# A helical minibinder against Flowering-promoting factor 1-like

The target was Flowering-promoting factor 1-like from Malvaceae, possibly a single domain of the protein. Its site comprised a helix bearing exposed hydrophobic side chains, a neighbouring loop and several strand residues.

Target sequence: MAGVWVFNNGVYRLENSLRRRVLVHLPSGEVVSSYSSLERILRGLGWERYYGGDPDLYQFHKHSSIDLISLPKDFSKFCSVHMYDIVVKNPNVFHVRDM

Starting binder, 76 residues in two main helices: QEELEEELEEELEEEEEELEELLKKKFKNDADFIKEKYSKIEKDPKELEEFFKQAYKNLEEGYDEILEKAKKNLKQ

Computed backbone of the complex, before any changes:
């Protein structure tokens, strides 16, 4: 599925590539479509909410780990950067793919 | 045709810059968390210094990996 060029104020912008990524939980095959689903999956992996950081972020940590997951509170801003961060911090559990 | 290719390259550069900016903020959050969580541990100062050095190096490697993957996706 190719990207779509969007014309705005005399500038073409490749629109489709940023919106077409989804995070998949490999053991279940579930596409993460909400933060409530993501939180359930992360808690099953040992992650807990972290409130000691930035109050404008949706953050998780593991008790005995240096890893922090930091997400925008608005799920519509959840993008490939956040998805790959989750993949790196949970080896062999998640995959990022095109919609 | 040559102008269209130039505009595509500029758009890709802008999106790569946006990815880099987002990852810099993420790196800062991770680095601040490591400092807060582990700066209060009573350990030999040299061991603690080496721990932070290694932890920040691991963060940098993860950042580079994420950036590389995100940039590859932009070109597909």

Nothing was measured at the bench: all structures and effects described here were computed predictions. Each step altered the baseline, the best design so far, and was compared with it.

## The target's Val81 helix and Ile66 loop

Step 1, p.Leu22Tyr, was predicted to be very harmful. Leu22, on the binder's first helix, had packed against target Val81, whereas the variant could not be placed with confidence. A large phenolic ring may have fitted poorly into this aliphatic contact.

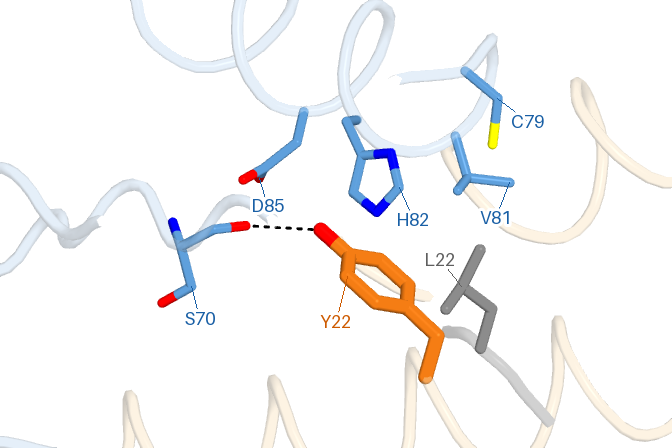
The p.Leu22Tyr substitution near target Val81, His82 and Asp85, with the old side chain gray, the new one orange and target residues blue. In every panel, a dashed line is a polar contact in that particular model; some don't hold up in repeat predictions, and the text doesn't count them.

Step 2, p.Leu8Glu + p.Leu22Phe + p.Phe33Tyr, was expected to hurt. These first-helix residues had met, respectively, target Trp5, Val81 and a patch formed by Tyr50, His61, Ile66, Asp67 and Leu68. No reliable arrangement emerged, and the loss could not be assigned to one substitution.

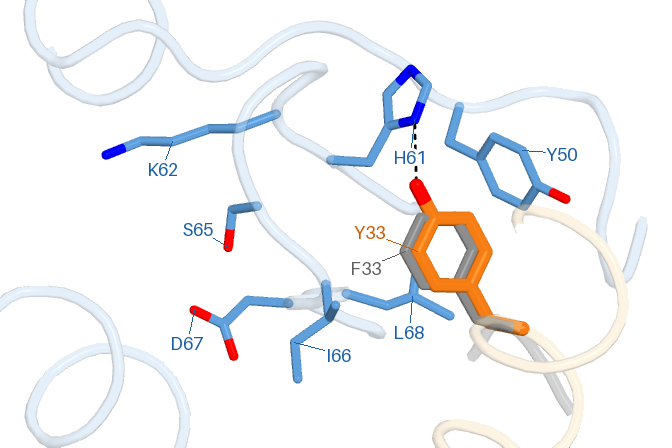
The p.Phe33Tyr substitution near target Tyr50, His61 and Ile66.

In step 3, p.Leu19Gln + p.Tyr38Phe, the modelled interaction got weaker. Binder Leu19 had covered target Val81, while binder Tyr38 had hydrogen-bonded to the target's Ser65 backbone. Either the added polarity or the missing hydroxyl could have left the docking uncertain.

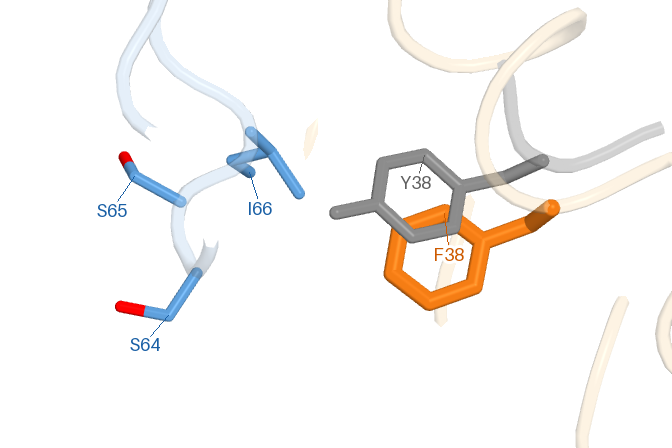
The p.Tyr38Phe substitution beside target Ser65 and Ile66.

Step 4, p.Asp30Trp, was predicted to be severely damaging, and gave no dependable complex. Binder Asp30 had formed a salt bridge with target Lys89, despite lying near the like-charged target Asp85. Tryptophan removed the charge and added bulk, and either might have mattered.

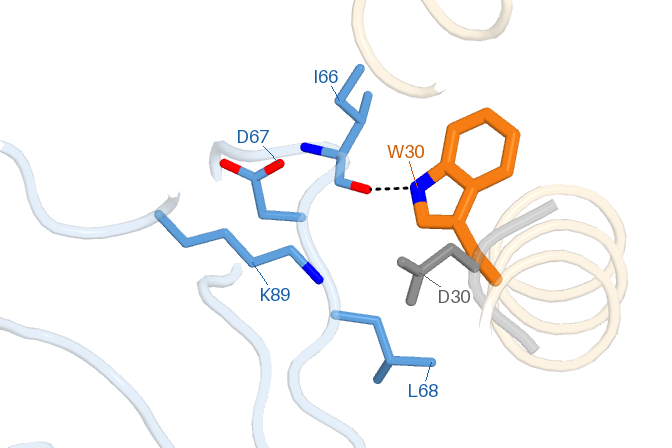
The p.Asp30Trp substitution near target Leu68 and Lys89.

Step 5, p.Leu23Tyr + p.Phe51Leu + p.Lys69Arg, was inferior by the score. The original residues had packed against target Val81, Ile66 and Tyr84, respectively, the last two from the binder's second helix. The variant's position was too uncertain to suggest which change was responsible.

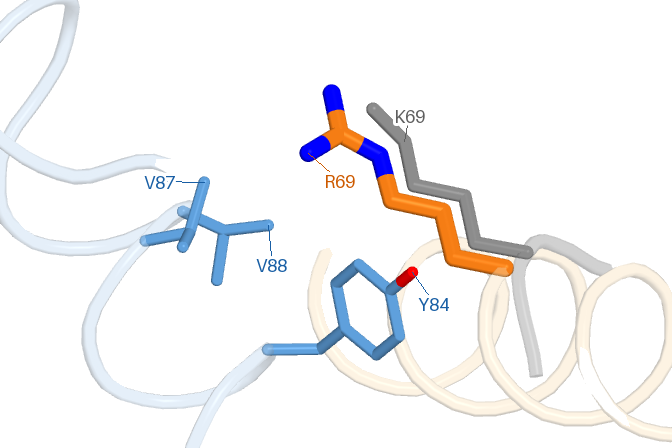
The p.Lys69Arg substitution beside target Tyr84 and Val88.

Step 6, p.Leu19Val, was predicted to be helpful and became the baseline. Like leucine, binder Val19 packed against target Val81. The shorter hydrophobic side chain may have fitted more comfortably, although the unchanged contact did not explain the gain.

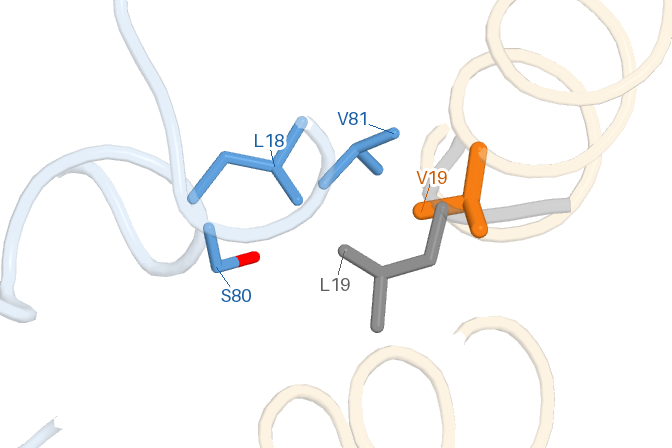
The p.Leu19Val substitution near target Leu18 and Val81.

## The binder's ends and first helix

Step 7, p.Gln76Asn, was predicted to be harmless but no better, and was not kept. The binder's last residue had only grazed target Arg21, and the shorter amide made no lasting contact, so little seemed to be at stake.

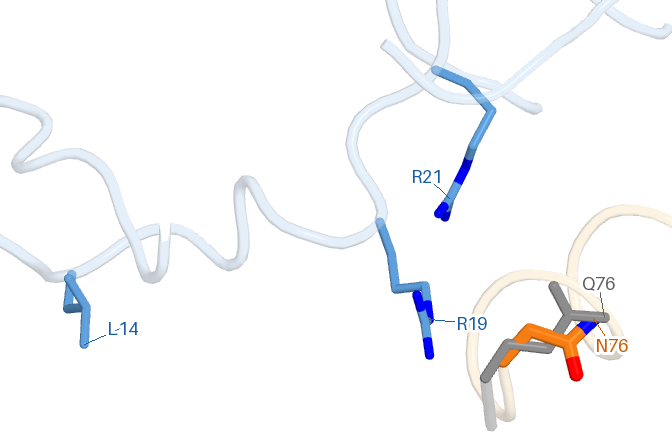
The p.Gln76Asn substitution near target Arg19 and Arg21.

With p.Leu8Val + p.Val19His in step 8, the modelled interaction weakened. Binder Val8 reached target Leu14, where Leu8 had no steady partner in this baseline, and binder His19 still met target Val81. A polar ring plausibly suited that surface less than valine did, but it was not tested alone.

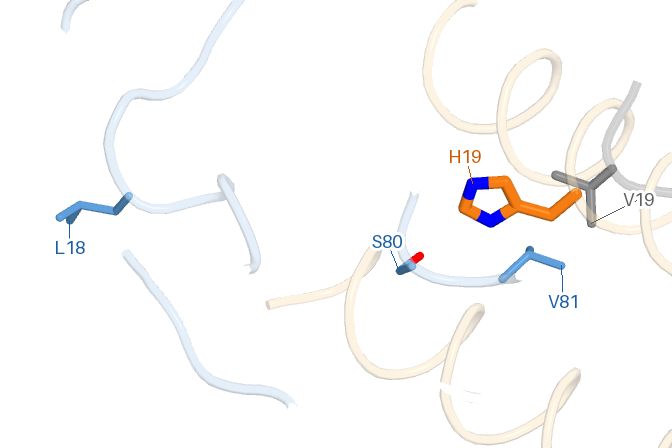
The p.Val19His substitution near target Leu18 and Val81.

## The target's Tyr50 and His61 patch

Step 9, p.Leu4Ala + p.Asp30Glu + p.Phe33Leu, was expected to hurt badly. Binder Leu4 had no steady contact, but Asp30 had paired with target Lys89 and Phe33 had covered the patch. Lengthening the acid or removing the ring could explain why no trustworthy placement remained.

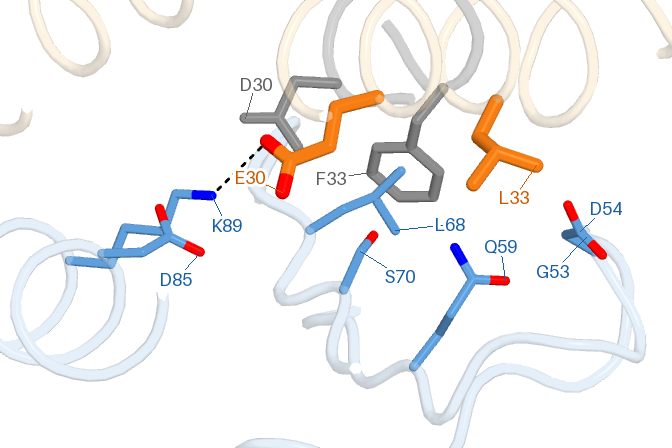
The p.Asp30Glu and p.Phe33Leu substitutions near target Gln59, Leu68 and Lys89.

Step 10, p.Phe33Leu + p.Ile66Thr, was far inferior by the score. The binder shifted, with Leu33 meeting target Leu57 instead of the patch. Binder Ile66 had spanned target Val81, Tyr84, Asp85 and Val88, whereas threonine kept only Tyr84. Shrinking both hydrophobic side chains probably loosened the fit, and a new salt bridge from binder Glu15 to target Arg19 did not compensate.

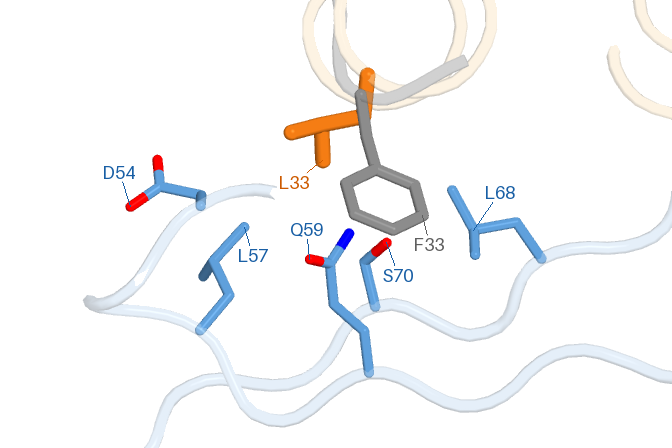
The p.Phe33Leu substitution near target Leu57 and Leu68, with the old binder laid onto the new pose.

Step 11, p.Leu22Ile + p.Phe33Lys, was predicted to be highly damaging, with no convincing docking. Isoleucine preserved the character of the residue that had faced target Val81. Lysine replaced the ring on the patch with a flexible, charged chain, making it the likelier cause.

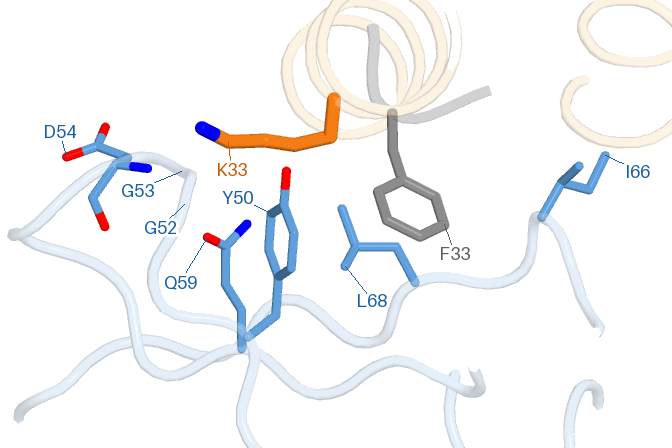
The p.Phe33Lys substitution near target Tyr50, Ile66 and Leu68.

Step 12, p.Leu22Ile + p.Phe33Tyr + p.Gly62Gln, was predicted to be advantageous and was carried forward whole. Binder Ile22 stayed on target Val81, while Tyr33 kept the ring's packing and added a hydrogen bond to target His61. On the second helix, Gln62 hydrogen-bonded to target Asp67 and lay against target Lys89, where glycine had no stable contact. Credit could not be divided, but Ile22 and Tyr33 had both appeared in losing combinations, a reminder that a group's result need not describe each member.

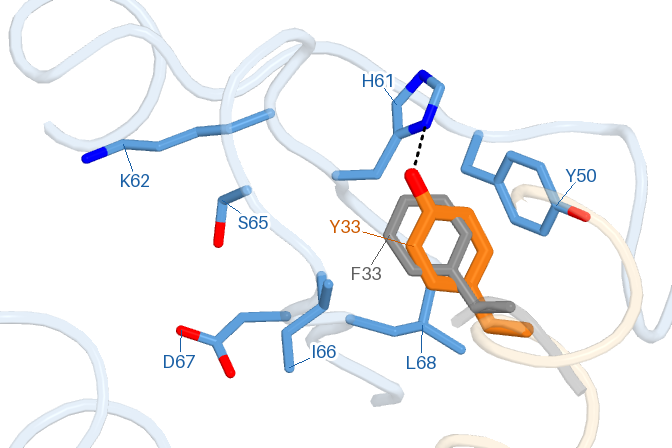
The p.Phe33Tyr substitution among target Tyr50, His61, Ile66 and Leu68.

Step 13, p.Asn29His + p.Tyr33Asp + p.Glu36Tyr, was predicted to be tolerated, without gain, and the baseline stood. Binder His29 and Tyr36 stayed peripheral, while Asp33 gave up the patch for a hydrogen bond to target Gln59. The binder moved, and its Asp30 traded target Lys89 for a hydrogen bond to target Ser70. The alternative arrangement apparently offset the lost ring.

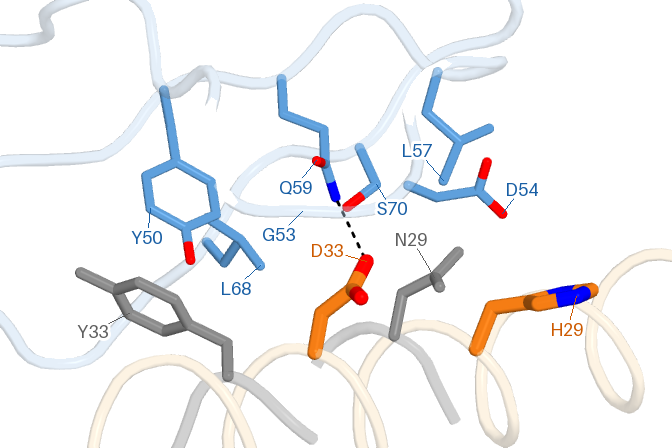
The p.Tyr33Asp and p.Asn29His substitutions near target Asp54, Gln59 and Leu68.

Step 14, p.Asn29His alone, left the modelled interaction about as strong and was set aside. Histidine packed against target Asp54 and Leu57, where asparagine had only brushed the surface. Extra contact at this edge seemed to count for little.

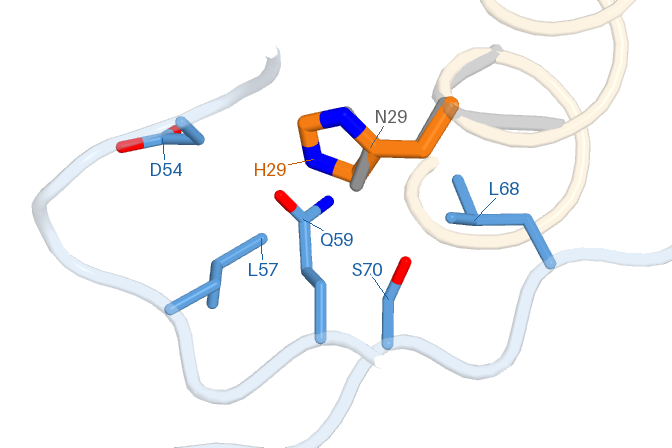
The p.Asn29His substitution near target Asp54 and Leu57.

## The target's Leu18 loop and the Tyr84 to Lys89 surface

Step 15, p.Glu15Leu + p.Asn73Ala, was superior by the score and became the baseline. Binder Leu15 packed against target Leu18, where glutamate had lacked a steady partner. Binder Ala73 lost asparagine's hydrogen bond to target Tyr84 but kept its packing there and its own backbone bond to target Arg21. Elsewhere, binder Ile22 reached target His82. The new hydrophobic contact plausibly helped, though neither substitution was isolated.

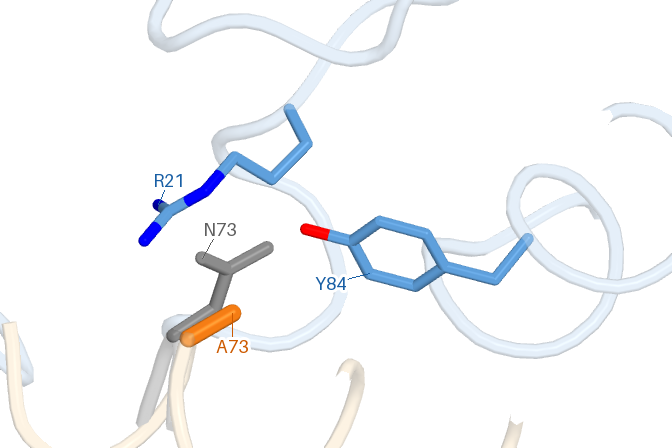
The p.Asn73Ala substitution beside target Arg21 and Tyr84.

Step 16, p.Lys26Ile, was expected neither to help nor to hurt, and was not adopted. Isoleucine still packed against target Asp85 but lost lysine's salt bridge to it and hydrogen bond to the target's Ser70 backbone. Relief of repulsion from target Lys89 may have balanced those losses.

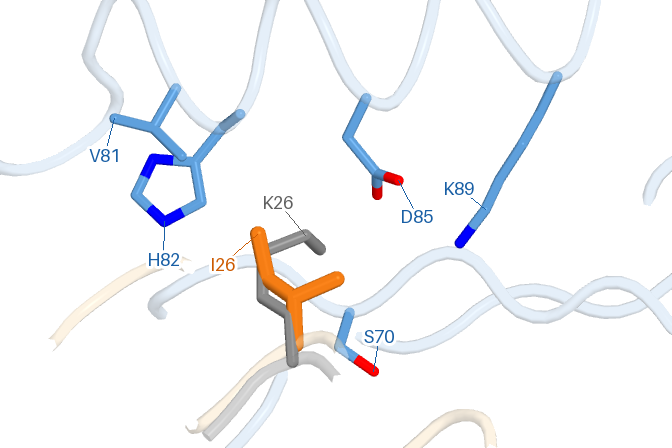
The p.Lys26Ile substitution near target Ser70, Asp85 and Lys89.

In step 17, p.Gln62Ala, the modelled interaction got much weaker. Alanine merely skimmed target Val88, losing the hydrogen bond to target Asp67 and the packing against target Lys89. This single change suggested that glutamine's reach and amide mattered, linking the target's loop and helix.

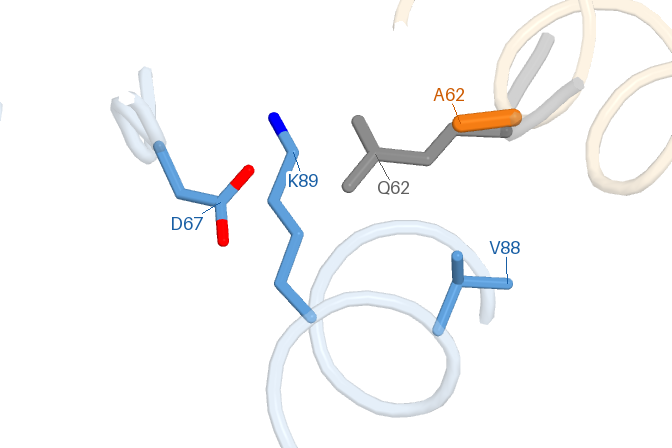
The p.Gln62Ala substitution near target Asp67, Val88 and Lys89.

## The whole interface

The best design came from step 15 and carried p.Glu15Leu + p.Leu19Val + p.Leu22Ile + p.Phe33Tyr + p.Gly62Gln + p.Asn73Ala. It was far superior to the start by the score, and its interface was predicted with confidence.

Final binder: QEELEEELEEELEELEEEVEEILKKKFKNDADYIKEKYSKIEKDPKELEEFFKQAYKNLEEQYDEILEKAKKALKQ

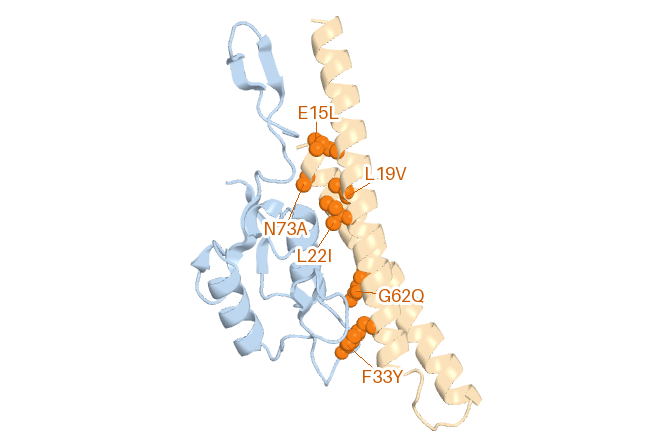
The final complex, with the target pale blue, the binder pale orange and side chains differing from the start as orange spheres.

Against target Leu18 and Val81, the predictions favored aliphatic binder residues: Leu15, Val19, Ile22 and Leu23. Around the target's Ile66 loop, they favored a ring at binder position 33, supported by Ile34, Tyr38 and Phe51, with Lys37 bonding to the loop's backbone. Aspartate matched the ring only in a shifted arrangement with other substitutions. Binder Ile66 supplied hydrophobic cover for target Tyr84 and Val88. The polar residues best supported by single changes were binder Gln62, facing target Asp67, and Asp30, facing target Lys89, while positions 26, 29 and 76 tolerated the replacements tried.

The predictions argued most clearly against tyrosine at binder position 22, tryptophan at 30 and alanine at 62. On the weaker evidence of combined substitutions, they also disfavored polar residues at 19, leucine or lysine at 33, and threonine at 66.